Client: What is the target, and where is its site?

Consultant: It is an XRE family transcriptional regulator from Thiolapillus brandeum, possibly a single domain. The site spans a short loop and neighbouring helices. All structures and binding changes here are computed, not measured.

Client: The target sequence is: MHMKQENQQLNIPNKVKQLRKSRGITQVDMAGLLGVTQSKISRLERGVIPITVDELAAIADVLDVPVYTLFQFDQAA

The starting nanobody, numbered sequentially along its chain, is: QVQLVETGGGLVQPGGSLKLSCAASGSISSLTALGWYRQAPGKQRELVATMAKNGKTISEDSVKGRFTISRDNAKNTVYLQMNSLKPEDTAVYYCNALLVRGLLVKYWGQGTQVTVSS

Computed backbone of the complex, before any changes:
């Protein structure tokens, strides 16, 4: 809703899911890496609950990617 | 490469306590989540407790309030304090570490036997 001139298909929850899967990380593993329940990981990735900025930073750290990677749409290519 | 060595297992009476230690060769202070799993004879390996890099912990309901996971980064060691032990806690306890370096890498110790018997 508050996407000014940016791509209107920003989907951070799906980007998190795709990055997690590409690293071979199950939701259970991700839960352990972040210190949360597996259920919370599932809800975050489905967009049922919001992801705070601090949580995004922790997620990026765990996934070993720069934080800005989580804001990329459809990739540049 | 991380190697994990568990110690502290043994025979204990019901209601007793044990403290398991897991010494890591190599740094565990970076992107590692640390945990304890257990496997009783004829059963599947199950989670006991985990600790994230930021210190947050999760434990299974069956051990909640009785088992406490902690870590000492200076000693590269993770601990499992087990109180109010029950015969149902009898199992081989495994230390586990998770690291993400492009891909997820999991490290397991060889296990330490805990036997709770009167």
């Amino acid at each position: 809703m508050h996407m000014k001139q940016e791509n209107q298909q920003l989907n951070i929850p799906n980007k998190v899911k795709q990055l997690r899967k590409s690293r071979g990380i199950t939701q259970v593993d991700m839960a352990g890496l972040l210190g949360v329940t597996q259920s919370k990981i599932s809800r975050l990735e489905r967009g049922v609950i919001p992801i705070t900025v601090d949580e995004l930073a922790a997620i990026a750290d765990v996934l070993d990617v720069p934080v800005y990677t989580l804001f990329q749409f459809d990739q540049a290519a | 490469q991380v190697q994990l060595v568990e110690t502290g297992g043994g025979l204990v009476q019901p209601g007793g306590s044990l403290k398991l230690s897991c010494a890591a060769s190599g740094s565990i202070s970076s992107l590692t989540a640390l945990g304890w799993y257990r496997q009783a004879p004829g059963k599947q390996r199950e989670l006991v407790a985990t600790m994230a890099k930021n210190g947050k912990t999760i434990s299974e309901d069956s051990v909640k309030g009785r088992f406490t996971i902690s870590r000492d980064n200076a000693k590269n060691t993770v601990y499992l304090q087990m109180n109010s032990l029950k015969p149902e806690d009898t199992a081989v306890y495994y230390c586990n570490a998770l690291l993400v370096r492009g891909l997820l890498v999991k490290y397991w110790g060889q296990g330490t036997q805990v036997t709770v018997s009167s």

My first claim is that Ala52Asp + Val105Ile makes a better binder. Agree or disagree?

Consultant: Disagree; predicted binding is far worse than for the parent, meaning the best design so far. Ala52 in CDR2 rests against target Leu34, while Val105 has no consistent partner. The variant cannot be placed reliably, leaving the cause open.

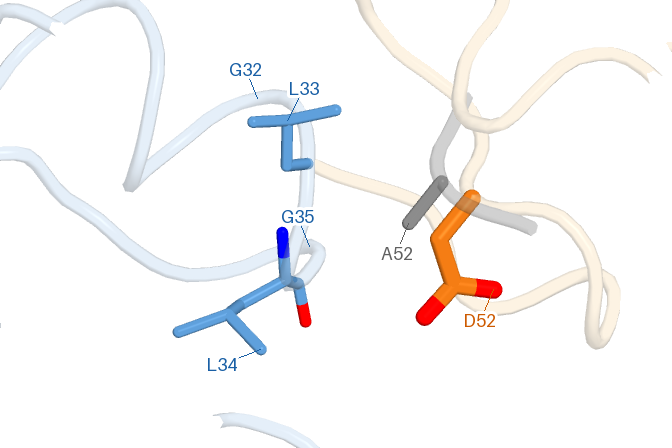
Ala52Asp beside target Leu34, with the old side chain gray, the new one orange and target residues blue. Each close-up shows one of several predicted models, with close polar atoms joined by dashes; some don't hold up in repeat predictions, and the text doesn't count them.

Client: Would Leu31Asp + Ala52Met + Gly102Ser leave binding unaffected?

Consultant: No, predicted binding drops sharply. Binder Leu31 and Gly102 only graze the target, so disturbing Ala52 may matter, but no dependable complex emerges to show it.

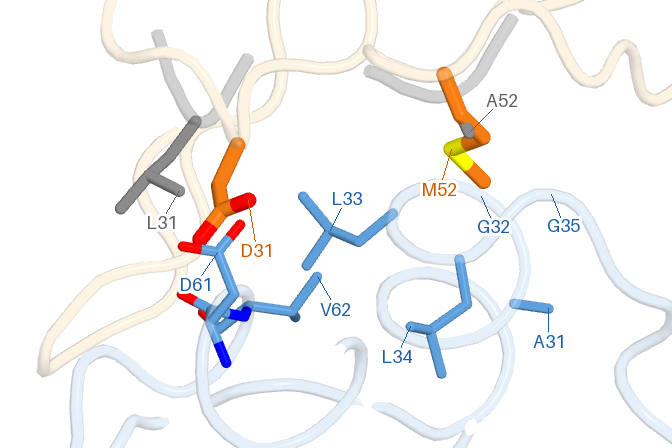
Ala52Met and Leu31Asp overlaid on the parent's pose, near target Leu33, Leu34 and Asp61.

Client: Does Leu98Phe + Arg101Tyr + Lys106Pro make the binder less effective?

Consultant: Yes, it is predicted to be less effective, with an uncertain pose. In the parent's CDR3, Leu98 lies against target Asp29 and Leu33, Arg101 is peripheral, and Lys106 forms a salt bridge with target Asp29. Proline cannot keep that bridge, which may contribute.

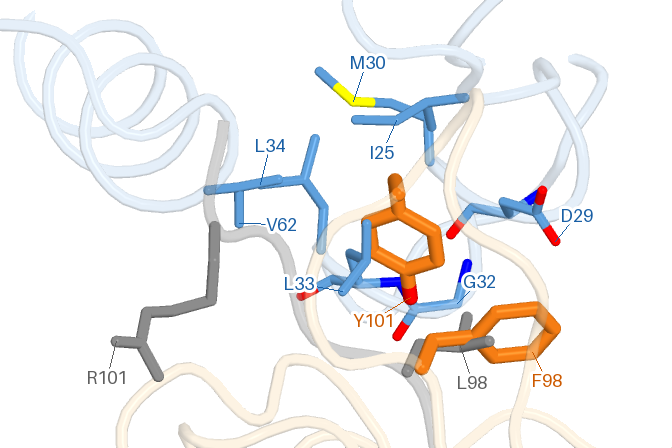
Leu98Phe and Arg101Tyr overlaid on the parent's pose, near target Asp29 and Leu33.

Client: Is the binder improved by Ala52Thr?

Consultant: It appears not; modelled binding worsens. Threonine's branch close to the backbone may fit poorly against target Leu34, though there is no trustworthy pose to check.

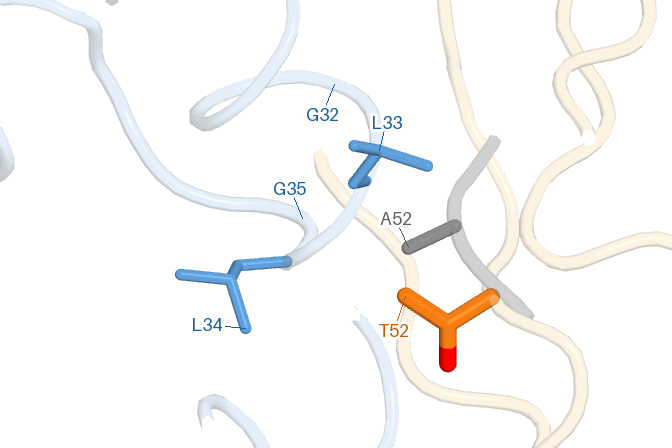
Ala52Thr beside target Leu34 and Gly35.

Client: I claim Thr32Asp + Thr50Pro + Ala52Asn beats the parent. Agreed?

Consultant: Agreed, it is predicted to bind better and becomes the parent. Asn52 keeps alanine's contact with target Leu34, hydrogen-bonds to its backbone and reaches Gly35. Pro50 settles against target Gly32, which threonine only brushed, and Asp32 now grazes target Leu33. The hydrogen bond plausibly helps, but this step cannot apportion credit.

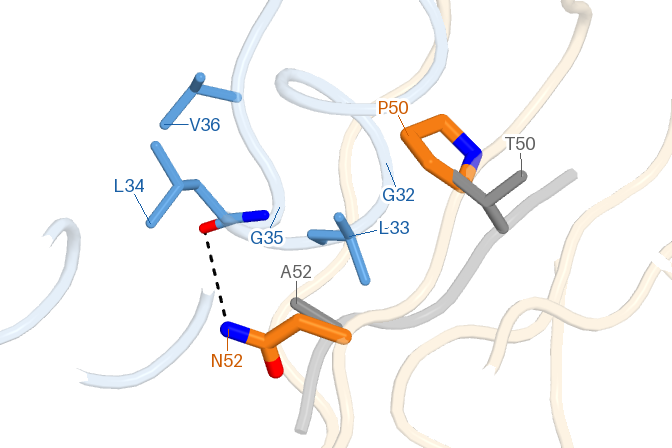
Ala52Asn and Thr50Pro with target Gly32, Leu34 and Gly35.

Client: Is it true that Ile58Ala leaves binding unchanged?

Consultant: No, predicted binding rises greatly, and the substitution is kept. Isoleucine touches target Val36 and Thr37; alanine retains only Val36, while the binder's framework Glu60 gains a hydrogen bond to the backbone of target Gln38. A smaller side chain may let the surfaces close together.

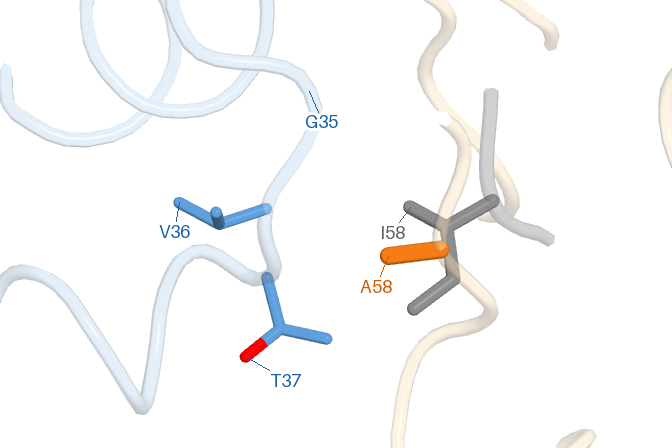
Ile58Ala beside target Val36 and Thr37.

Client: Does Ala58Tyr weaken the binder?

Consultant: Yes, it is predicted to. Tyrosine meets target Thr37 instead of Val36, and binder Glu60 loses its contact with Thr37, again suggesting little room here.

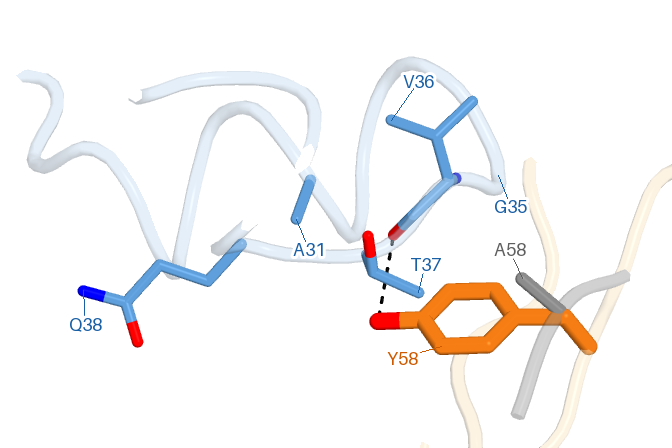
Ala58Tyr near target Val36, Thr37 and Gln38.

Client: Is Val100Leu + Leu103Arg an improvement?

Consultant: It appears so; computed binding is better, and both substitutions carry forward. Binder position 100 trades packing against target Leu33 for a faint touch on Val62, and position 103 has no stable contact before or after. These contacts do not explain the gain.

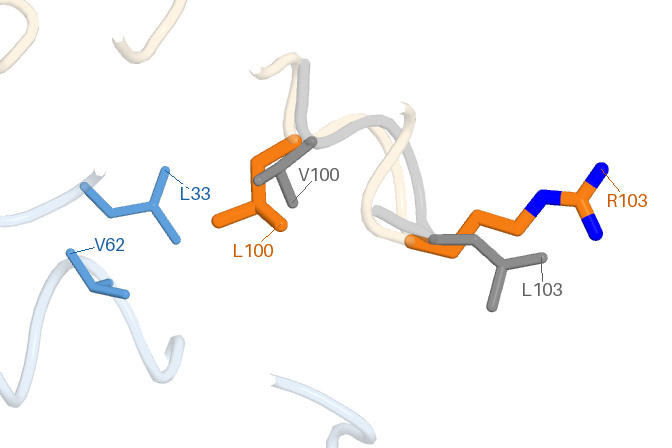
Val100Leu and Leu103Arg with target Leu33 and Val62.

Client: Suppose I say Ser59Gly + Leu98Asp binds better. Do you agree?

Consultant: I disagree; it is predicted to bind far worse, with no reliable pose. Ser59 only skims target Thr37, whereas Leu98 covers target Asp29 and Leu33. Aspartate would probably sacrifice that hydrophobic packing and bring two negative charges together.

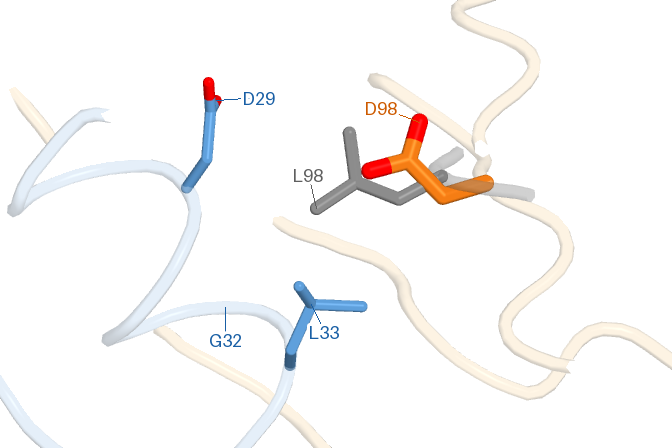
Leu98Asp overlaid on the parent's pose, near target Asp29 and Leu33.

Client: Would binding be unaffected by Asp32Glu + Asn52Trp + Thr57Arg?

Consultant: No, it is expected to fall steeply. Tryptophan hydrogen-bonds to the backbone of target Leu33 instead of Leu34. Glu32 presses on target Leu33 but approaches the like charge of target Asp61, whose salt bridge with binder Lys53 disappears. Either change could hurt; position 57 stays marginal.

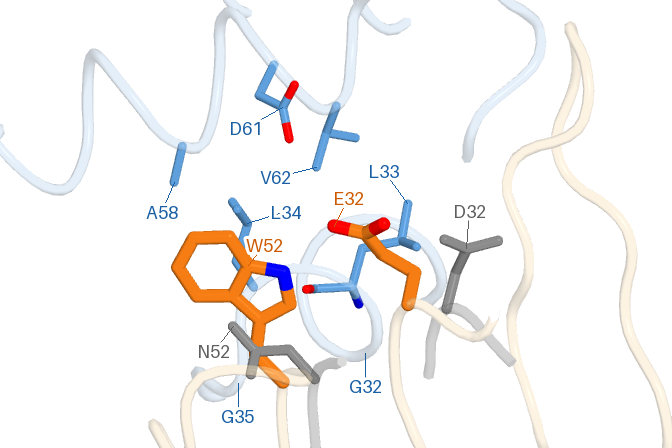
Asn52Trp and Asp32Glu near target Leu33, Leu34 and Asp61.

Client: Does Pro50Ile + Lys56Ile + Thr57Asn render the binder less effective?

Consultant: Yes, far less, by prediction. Ile50 adds target Gly32 to proline's contacts with Gly35 and Val36, Ile56 leans more firmly on target Gly35, and Asn57 remains peripheral. The added contacts leave the loss unexplained.

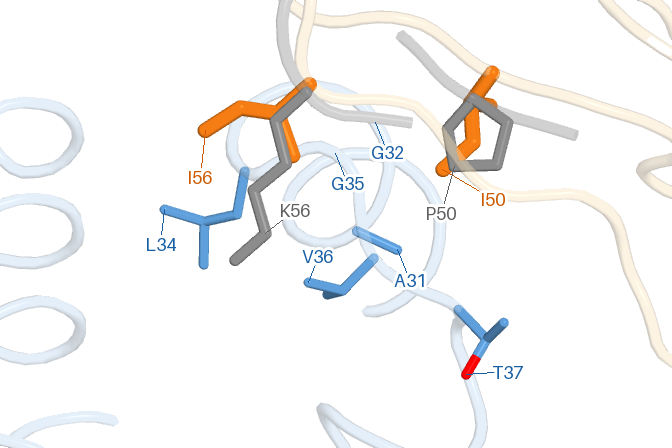
Pro50Ile and Lys56Ile beside target Gly32, Gly35 and Val36.

Client: Does Ser59Arg + Leu98Phe improve it?

Consultant: Apparently not; predicted binding is much worse. Position 59 still just skims target Thr37. Phenylalanine keeps leucine's partners and adds target Gly32, but binder Ala33 loses Gly32 and Asn52 loses target Gly35. The ring may crowd its neighbours away.

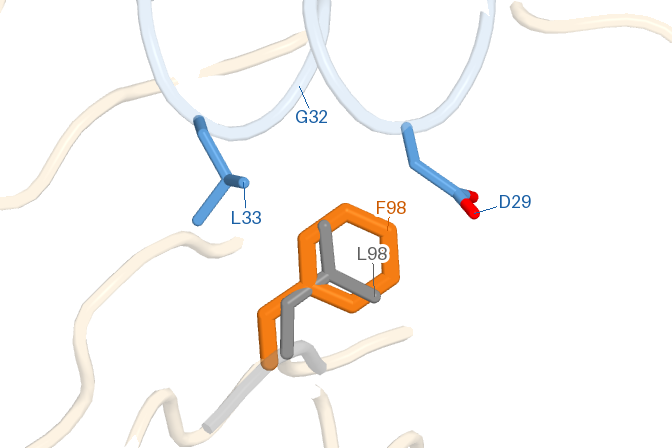
Leu98Phe against target Asp29, Gly32 and Leu33.

Client: Leu98His gives a better binder: agree or disagree?

Consultant: Disagree; modelled binding is worse. Histidine touches the same target residues, Asp29 and Leu33, but its polar, flat ring presumably suits Leu33 less well.

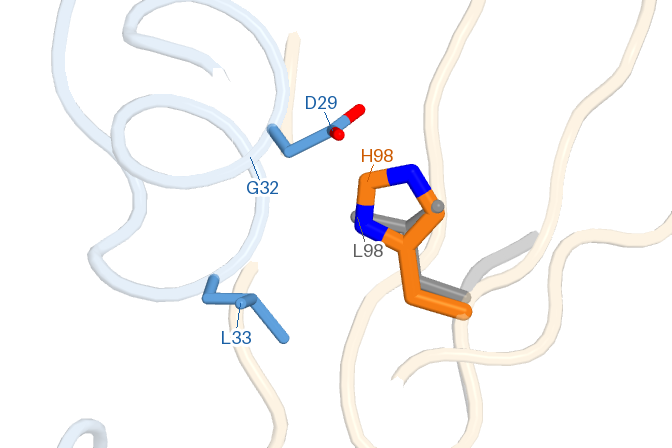
Leu98His against target Asp29 and Leu33.

Client: Is it true that Lys56Arg makes no difference to binding?

Consultant: Yes, the prediction is essentially unchanged, so the parent stays. Lysine only brushes the target loop. Arginine lies on target Gly35 and forms a salt bridge with target Glu55, but nears the target's positive Lys40, so the effects may cancel.

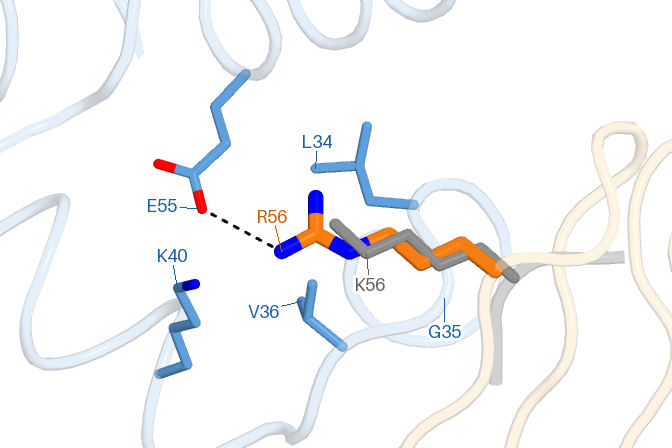
Lys56Arg with target Gly35, Lys40 and Glu55.

Client: Is the binder less effective with Ala58Leu + Leu98Ala?

Consultant: Yes, predicted binding is far weaker. Leu58 keeps target Val36, adds Thr37 and makes a backbone hydrogen bond with Gly35, while Ala98 no longer reaches target Asp29 or Leu33. Both bulk at 58 and lost packing at 98 may cost.

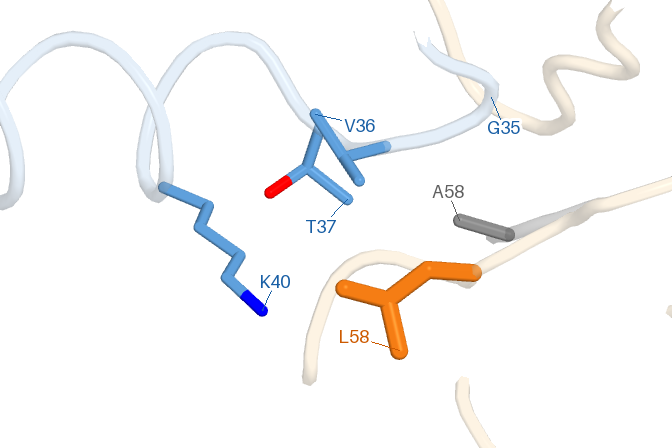
Ala58Leu beside target Gly35, Val36 and Thr37.

Client: Is the parent improved by Asn52Leu?

Consultant: It appears not; computed binding worsens greatly. Leucine still touches target Leu34 and Gly35 and adds Leu33, but cannot make asparagine's side-chain hydrogen bond. Binder Ala33 also loses target Gly32 and Leu33. Since the two side chains are similar in size, the amide probably matters.

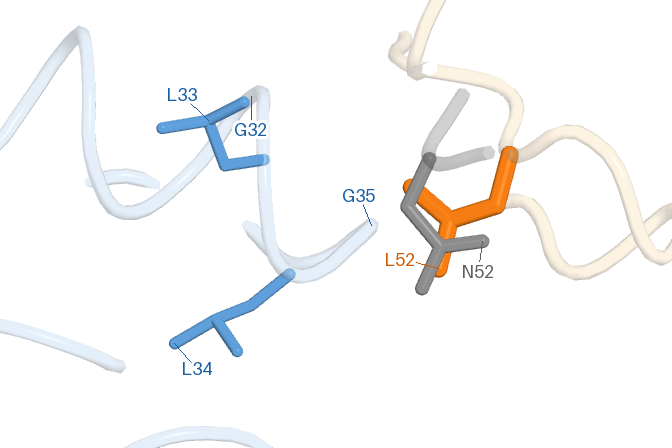
Asn52Leu near target Leu33, Leu34 and Gly35.

Client: I propose that Pro50Phe + Lys56Asn + Leu100Ser binds better. Do you agree?

Consultant: No; it is predicted to bind far worse and finds no convincing pose. Pro50 sits against target Gly35 and Val36, where phenylalanine may not fit, while binder Lys56 and Leu100 make only glancing contacts. No substitution is isolated.

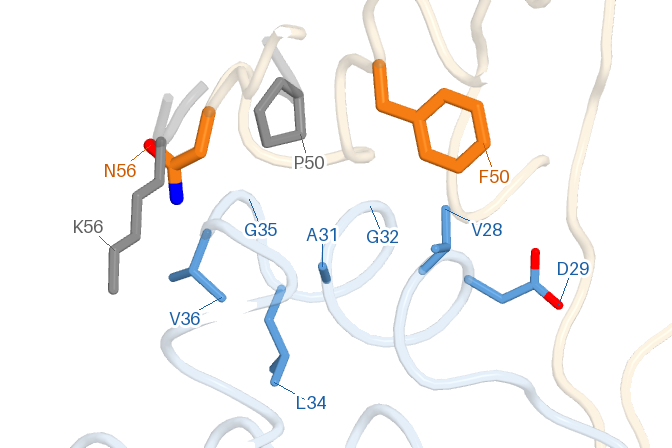
Pro50Phe and Lys56Asn near target Gly32, Gly35 and Val36.

Client: Which design comes out best?

Consultant: The one carrying Thr32Asp + Thr50Pro + Ala52Asn + Ile58Ala + Val100Leu + Leu103Arg. It is predicted to bind far better than the start, with a confidently modelled interface.

Its sequence is: QVQLVETGGGLVQPGGSLKLSCAASGSISSLDALGWYRQAPGKQRELVAPMNKNGKTASEDSVKGRFTISRDNAKNTVYLQMNSLKPEDTAVYYCNALLLRGRLVKYWGQGTQVTVSS

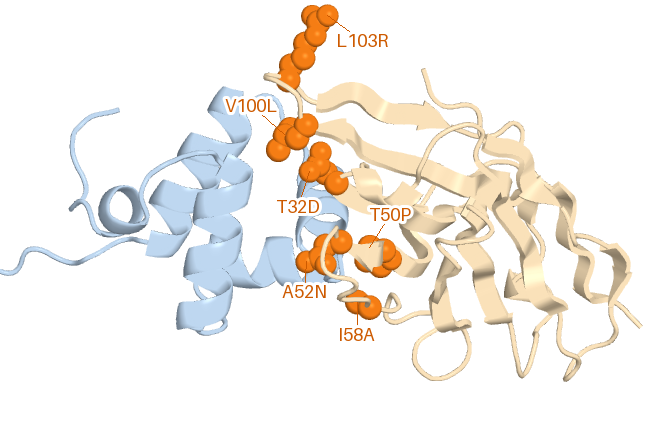
The final complex, with the target pale blue, the binder pale orange and side chains that differ from the start as orange spheres.

Client: So what does this target want from a binder?

Consultant: The predictions favor compact side chains along the target's Leu34 to Thr37 stretch: asparagine at binder position 52 to hydrogen-bond with the backbone, alanine at 58 against Val36, and probably proline at 50, though it is never tested alone. Nearby, binder Glu60 bonds to the backbone of target Gln38.

On the adjoining helix, they favor leucine at 98, which joins binder Ala33 and Leu104 around target Leu33, while framework Tyr37 and Leu47 cover target Val28. Binder Lys53 and Lys106 supply positive partners for target Asp61 and Asp29, respectively.

They argue against bulk at 58, losing the amide at 52 and histidine at 98. Less certainly, because those substitutions come in combinations, they disfavor phenylalanine, aspartate or alanine at 98 and an acidic group close to target Asp61. Extra contacts alone do not promise better predicted binding.